# Fitting a minibinder to a helix and its neighboring loops

An isoleucine sits partway along the last helix of our target, a cyclic nucleotide-binding domain-containing protein. A 94-residue helical minibinder gathers hydrophobic side chains around it and reaches across to the nearby loops.

Target sequence: MSIEDDVALLARVPTLRLLGEQALRMLAIGSEQRDFARGDVMFNAGEPADAGYVVQRGSFQITMEDGGFHETVARPGDLIGELALVMPMRRPSTAVALEYSSAVRIARSLFQRVLESDPVAARRLRDEFAARTSQVAHDIIMVGSKLSS

Starting binder sequence: PSFPERVVRRAQRSDKRGALAYALFYAVGYPDSEETRRKLRELARELLGEDASEEDVEAVVDFLLRVKRAYLKKYPGSQQLLGELAALHEYLNQ

Predicted complex (target, then binder):
Amino acid sequence: MSIEDDVALLARVPTLRLLGEQALRMLAIGSEQRDFARGDVMFNAGEPADAGYVVQRGSFQITMEDGGFHETVARPGDLIGELALVMPMRRPSTAVALEYSSAVRIARSLFQRVLESDPVAARRLRDEFAARTSQVAHDIIMVGSKLSS
Amino acid sequence: PSFPERVVRRAQRSDKRGALAYALFYAVGYPDSEETRRKLRELARELLGEDASEEDVEAVVDFLLRVKRAYLKKYPGSQQLLGELAALHEYLNQ
């Protein structure tokens, strides 16, 4: 897999695309490919998280600790564990390969070094998270306002 | 509007808007447990003020949990994201 192929994959992820070409190349150079057989566990819920994964091939089932209706499937170009790139946390879900799969693993330490070297990229990411959190809080409040009657 | 709704409206229009957002993310993002309720009481006090009565604190917590139930009924797949947003808020404010 060439660096250009890795950059193209990472650029499919909206959050990572915000960082720009230079940041994406640094991430591609420092990241590693991981292969998974059908049924292999990428990580279990409750484990300390220190990396995010961008699905390269195949698919992964993502299951919340409570299971049930919160199951999703991650496919090529999807980022698993986005917030683990930014901050220490425990995995809120289990990720299991549904078939032969591969993913690009981005360590948080790598992500932090990239953001430290590129203040413009860091600002873009911060602005995106701020906008996302502001909109979500507003939506919750709007649902709640319909309960006061 | 009810007392807890008035508290939320005031917080939304003040310098407590961030604390309100965090309380909402935490309420929605985590299972209803005693640990969660303990945290929500702390956050309710931040919204109400340090001298708030236990009755007022519990009213705000109950309101947040009602909002959580309505929100998840409408958007059942959102719980994981809201838990992650709560964690992000904690990290950014340390």
């Amino acid at each position: 897999m060439s660096i250009e192929d890795d950059v193209a994959l990472l650029a499919r992820v909206p959050t990572l695309r915000l960082l720009g070409e230079q940041a994406l190349r640094m991430l591609a150079i420092g990241s590693e490919q991981r292969d998974f057989a059908r049924g292999d566990v990428m990580f279990n819920a409750g484990e300390p998280a220190d990396a995010g994964y961008v699905v390269q091939r195949g698919s992964f089932q993502i299951t919340m600790e409570d299971g049930g209706f919160h199951e999703t499937v991650a496919r090529p170009g999807d980022l698993i564990g986005e917030l683990a790139l930014v901050m220490p946390m425990r995995r809120p879900s289990t990720a299991v390969a549904l078939e032969y799969s591969s993913a690009v693993r981005i360590a948080r330490s790598l992500f932090q070094r990239v953001l430290e070297s590129d203040p413009v990229a860091a600002r873009r990411l911060r602005d995106e998270f701020a906008a996302r959190t502001s909109q979500v809080a507003h939506d919750i409040i709007m649902v709640g306002s319909k309960l006061s009657s | 509007p009810s007392f807890p709704e008035r508290v939320v409206r005031r917080a939304q229009r003040s310098d407590k808007r961030g604390a309100l957002a965090y309380a909402l993310f935490y309420a929605v993002g985590y299972p209803d447990s005693e640990e969660t309720r303990r945290k929500l009481r702390e956050l309710a006090r931040e919204l109400l003020g340090e001298d708030a009565s236990e009755e007022d604190v519990e009213a705000v917590v109950d309101f947040l949990l009602r909002v959580k139930r309505a929100y998840l009924k409408k958007y059942p797949g959102s719980q994981q994201l809201l838990g992650e947003l709560a964690a992000l808020h904690e990290y950014l404010n340390q």

That isoleucine is the target's Ile140. Each round below mutates the best binder so far, called the reference, and compares the result with it. All structures and all shifts in binding are computed predictions, and none has been checked by experiment.

## Binder helices 4 and 5

What happens with p.Gln80Trp, in binder helix 5? The design ranks lower. Gln80 rests against the target's Met64, on a strand, whereas the tryptophan variant cannot be placed reliably on the target. The large ring may be hard to accommodate, but there are no trustworthy new contacts to check that against. Gln80 stays.

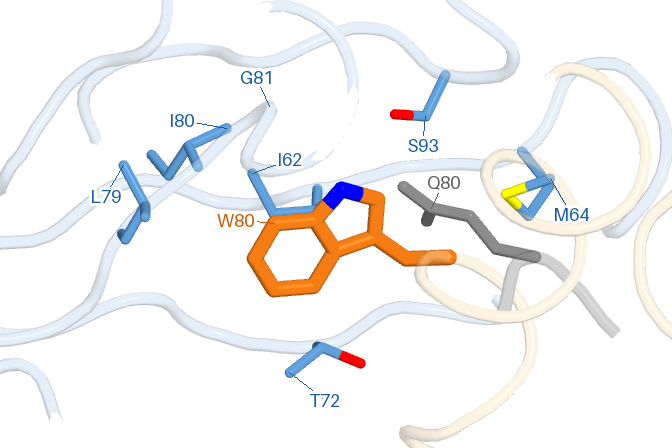
The p.Gln80Trp site, with the old side chain in gray, the new one in orange and target residues, including Ile62, Met64 and Leu79, in blue. Throughout, dashed lines are the polar contacts of just the one model drawn; a bond that most other predictions lack is treated as absent in the text.

How does p.Tyr71Ile fare in helix 4? It also ranks lower. Tyr71 lies against the target's Ile140 and Val143, and with isoleucine the binding arrangement becomes uncertain. Perhaps a short, branched side chain cannot cover the surface that the ring reaches. The starting design remains the reference.

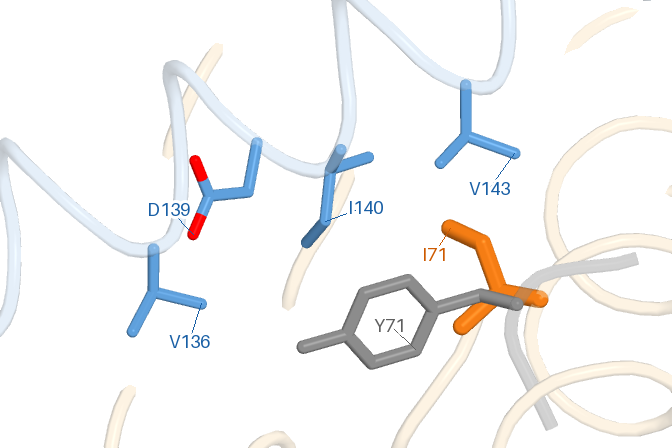
Binder mutation p.Tyr71Ile beside target residues Asp139, Ile140 and Val143.

## Where binder helix 2 meets the target helix

What does p.Ala21Glu do? The variant ranks higher and becomes the reference. Alanine only grazes the target's Ala137, while glutamate sits against both Ala137 and Ser134 and forms a hydrogen bond with the serine. The likely benefit is reach, with a carboxylate now able to meet a polar partner.

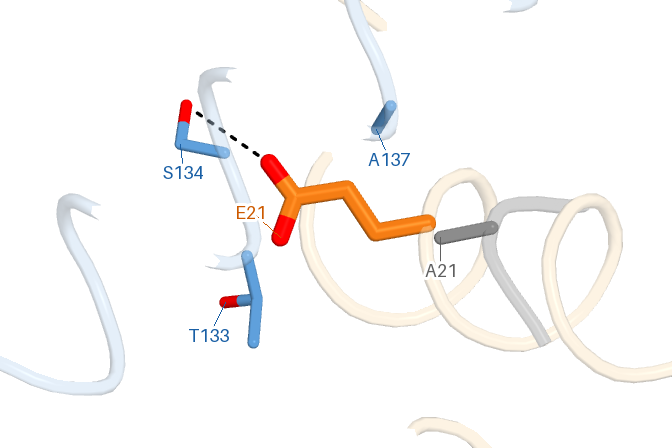
Binder mutation p.Ala21Glu with the target's Thr133, Ser134 and Ala137.

One turn along, what comes of p.Phe25Leu? This ranks higher too, and is carried forward. Phenylalanine contacts the target's Thr133, Val136, Ala137 and Ile140, while leucine in this model keeps just Val136. The lost contacts do not explain the gain. One possibility is that a smaller, more flexible hydrophobic side chain lets the helices settle together more comfortably.

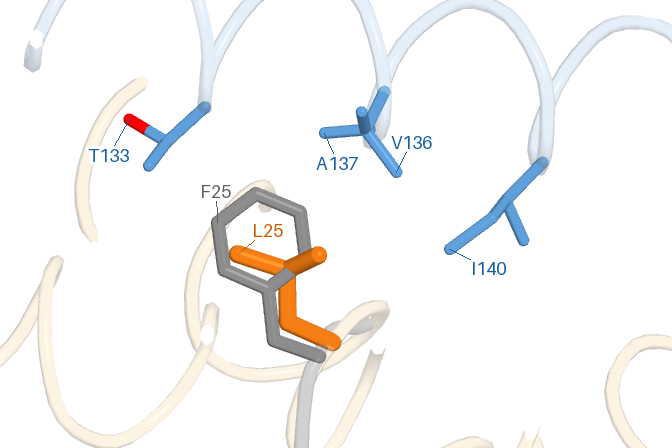
A view of p.Phe25Leu with target residues Thr133, Val136, Ala137 and Ile140.

## Along the length of the target helix

What about p.Gln12Ile + p.Ala70Phe, in binder helices 1 and 4? The pair ranks lower and is dropped. Position 12 touches the target's Ile141 with either side chain. Phe70 keeps alanine's contact with the target's Leu147 and adds Val143 and Lys146. Wider contact is evidently not enough, though either mutation could be responsible for the decline.

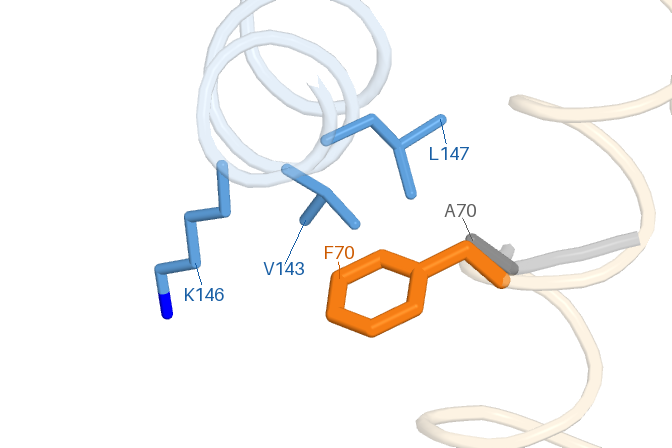
The p.Ala70Phe site with the target's Val143, Lys146 and Leu147.

How does the design respond to p.Glu21Thr + p.Val28Phe, both in helix 2? It ranks far lower. In the reference, Glu21 hydrogen-bonds to the target's Ser134 and Val28 leans on Ile140. The variant has no dependable modelled position on the target. Threonine may be too short for that bond, and phenylalanine may crowd Ile140, but their effects cannot be separated. Neither is kept.

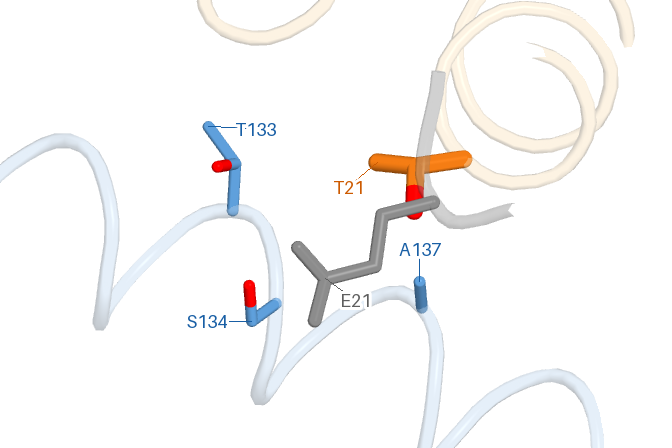
The p.Glu21Thr site with target residues Thr133, Ser134 and Ala137.

## The loop side and the margins

Where does p.Glu84Ile, in helix 5, leave the design? Lower in the ranking, so the reference holds. Glu84 at this stage contacts the target's Met89 and Pro92. With isoleucine, the binder docks differently, and position 84 meets the target's Glu82, Val86 and Phe111 instead. A hydrophobic side chain here may encourage an arrangement that suits the rest of the interface less well.

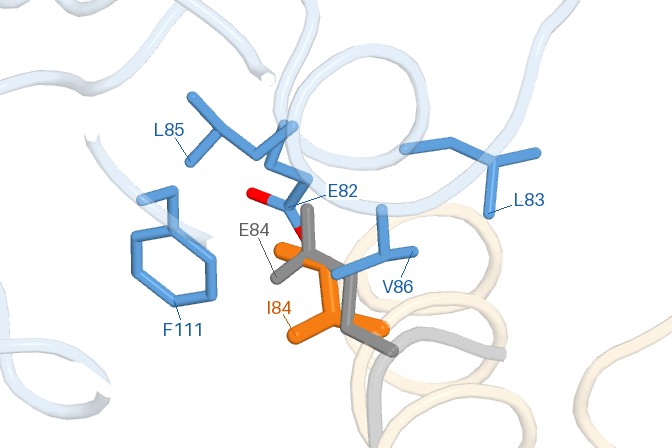
Binder mutation p.Glu84Ile, with the old binder laid onto the new pose, near the target's Glu82, Val86 and Phe111.

Back in helix 4, what follows from p.Ala70Gln? The variant ranks lower, and alanine stays. Both side chains touch the target's Leu147, but elsewhere the binder's Tyr91 loses its contact with the target's Val86, including a hydrogen bond to that backbone. A larger residue at position 70 might nudge the whole binder, which would also be consistent with the earlier pair containing Phe70.

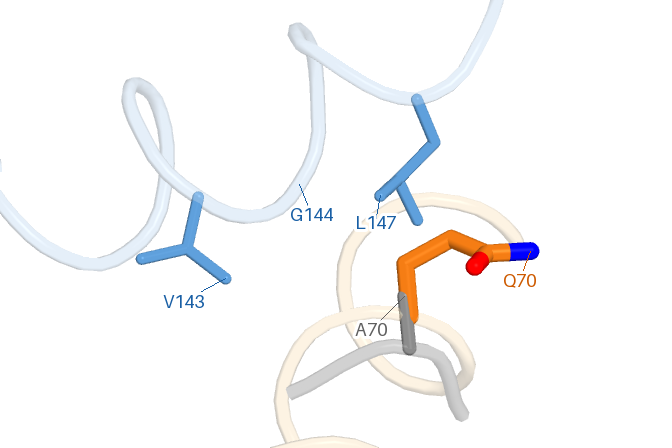
A view of p.Ala70Gln with target residues Val143, Gly144 and Leu147.

What is the effect of p.Arg17Asp, a charge reversal in helix 2? It ranks lower and is set aside. Neither residue makes lasting contact with the target, so contacts offer no explanation. Longer-range electrostatics or the binder's own stability could be involved.

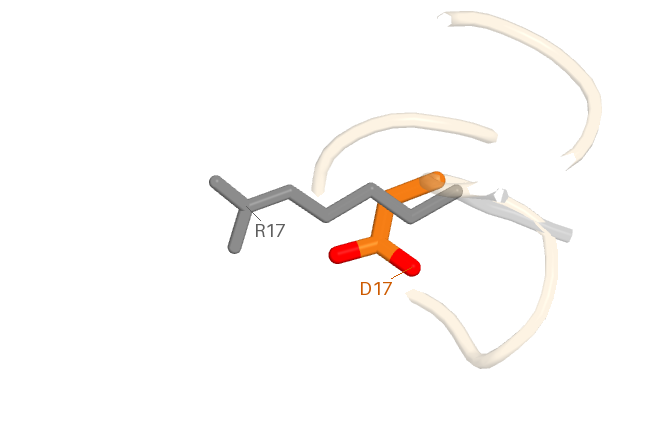
The p.Arg17Asp site, with the old binder laid onto the new pose and no target residue near enough to draw.

## From the center to the rim

How does p.Leu24Asp play out, further along helix 2? This design ranks lower, so Leu24 remains. Leucine nestles against the target's Ile140 and Ile141. Aspartate retains only Ile140, although the binder's Leu20 picks up contact with Ile141. The probable cost is pulling a charged group away from water and placing it against hydrocarbon side chains that offer no hydrogen bonds.

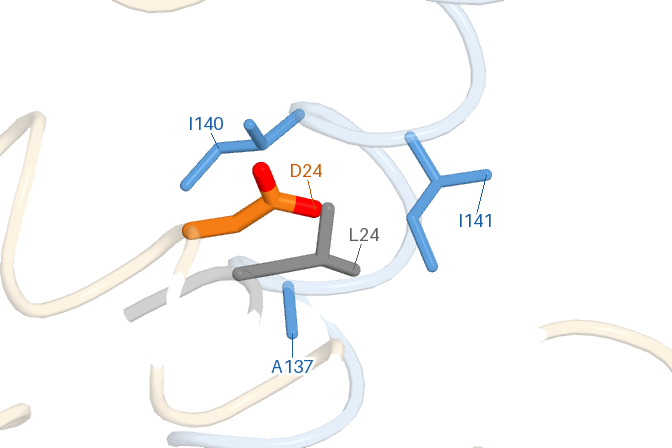
Binder mutation p.Leu24Asp with the target's Ala137, Ile140 and Ile141.

And what of p.Glu84Gln, in helix 5? It ranks higher, giving a new reference. Glutamine touches the same target residues as glutamate, Met89 and Pro92, so no new partner accounts for the result. The amide removes the charge while preserving length and polarity. Since isoleucine also removes the charge yet ranks lower, this spot seems to prefer a side chain that is both neutral and polar.

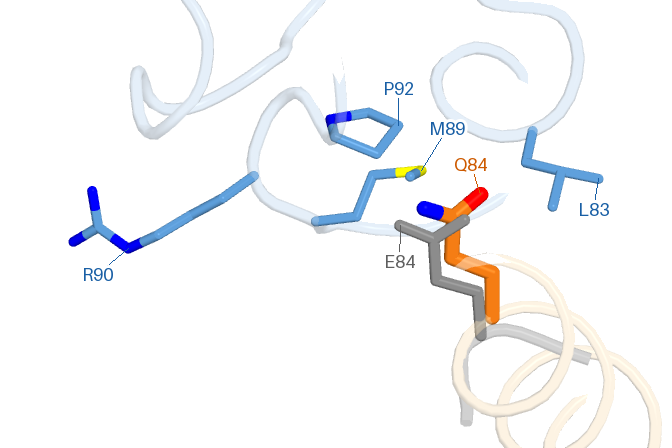
The p.Glu84Gln site with target residues Leu83, Met89, Arg90 and Pro92.

## The tip of the target helix and the Met87 loop

What happens with p.Glu5Gln + p.Leu82Val, in binder helices 1 and 5? Together they rank higher, and both enter the reference. Position 5 trades a hydrogen bond to the target's Ser148 for glancing contact with Gly144 and Ser145. Where Leu82 rests on the target's Val136, Val82 only brushes Val136 and Ile140. Meanwhile, the binder's Phe63 gains contact with the target's Gly144. A small resettling of the interface may be the benefit, but neither mutation can be credited alone.

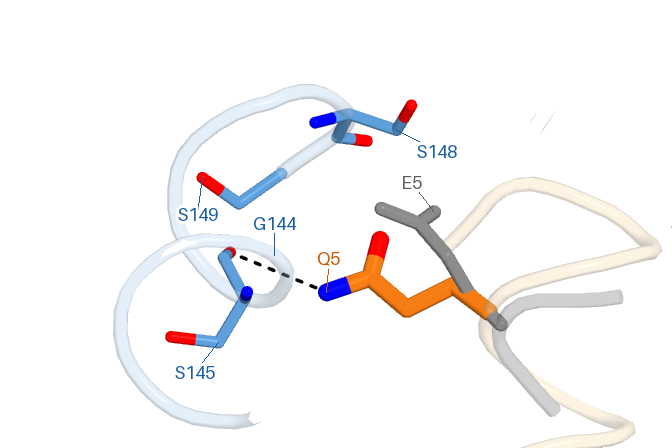
A view of p.Glu5Gln with the target's Gly144, Ser145 and Ser148.

How does p.Gln5Asp compare? It ranks about the same, and Gln5 stays. Faint contact with the target's Gly144 and Ser145 gives way to faint contact with Ser148, and the binder's Phe63 leaves Gly144. This cautions against explaining the previous round solely by the Phe63 contact or by removal of the negative charge.

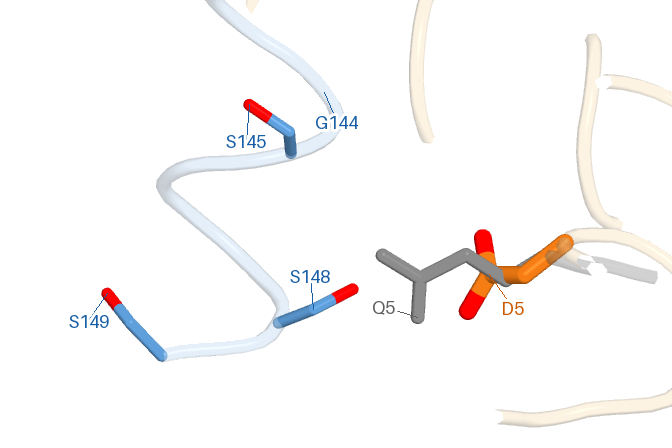
Binder mutation p.Gln5Asp with target residues Gly144, Ser145 and Ser148.

What does p.Val67Met do in helix 4? The ranking is essentially unchanged, so valine is retained. Both residues meet the target's Ile140 and Gly144, with methionine exchanging Leu147 for Ile141. Elsewhere, binder residues Leu24 and Lys74 gain the target's Ala137 and Val143, respectively, while Phe63 loses Gly144. These gains and losses may simply balance.

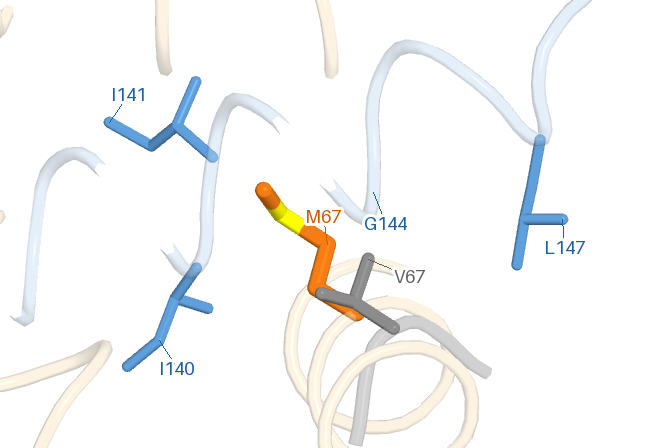
The p.Val67Met site with the target's Ile140, Ile141, Gly144 and Leu147.

What comes of removing a hydroxyl in helix 5 with p.Tyr91Phe? The variant ranks about level with the reference, which keeps tyrosine. Tyr91 hydrogen-bonds to the backbone of the target's Val86 and lies against Met87. Phenylalanine cannot make that bond, but its ring contacts both residues, suggesting that aromatic packing is enough here.

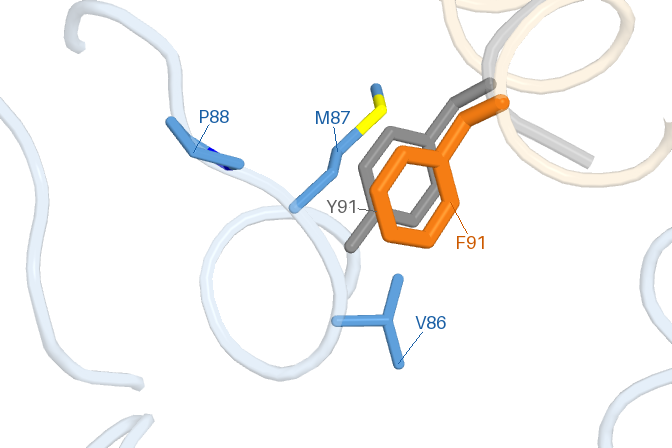
A view of p.Tyr91Phe with target residues Val86, Met87 and Pro88.

## The interface as a whole

The best design of the series carries p.Glu5Gln + p.Ala21Glu + p.Phe25Leu + p.Leu82Val + p.Glu84Gln. It ranks far higher than the start, and its interface is predicted with confidence.

Final binder sequence: PSFPQRVVRRAQRSDKRGALEYALLYAVGYPDSEETRRKLRELARELLGEDASEEDVEAVVDFLLRVKRAYLKKYPGSQQLVGQLAALHEYLNQ

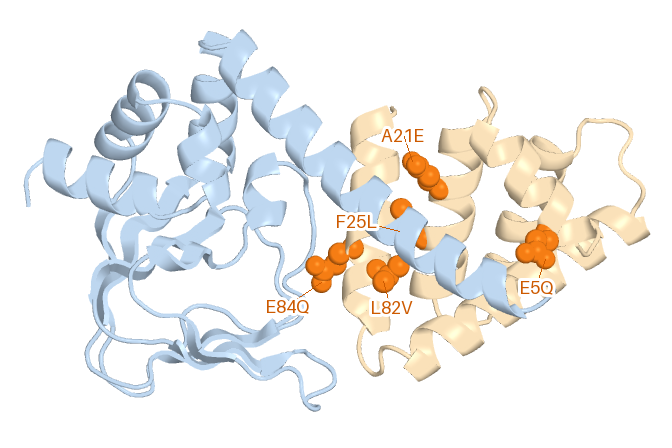
The whole final complex, with the target in pale blue, the binder in pale orange and side chains that differ from the start as orange spheres.

The predictions favor a hydrophobic cradle for the target helix. Binder residues Leu24, Val28, Val67 and Tyr71 surround the target's Ile140, while the binder's Leu25 and Leu85 cover Val136. Leucine is preferred to phenylalanine at position 25, and tyrosine to isoleucine at 71, while 67 accepts valine or methionine. Toward the loops, binder residues Leu88 and Leu92 meet the target's Phe129, and either tyrosine or phenylalanine at 91 serves against Met87.

Around that core, the predictions favor well-placed polar groups: glutamate at binder position 21 to reach the target's Ser134, and glutamine at 84 beside Pro92. Gln5 and Val82 are favored as a pair, with aspartate doing about as well at 5. Position 70 appears best left small.

The binder changes they count against are aspartate at the hydrophobic position 24, tryptophan at 80, isoleucine at 84, aspartate in place of Arg17, the pairing of Ile12 with Phe70 and, most strongly, the pairing of Thr21 with Phe28. In these models, the target rewards suitable size and polarity more reliably than extra bulk.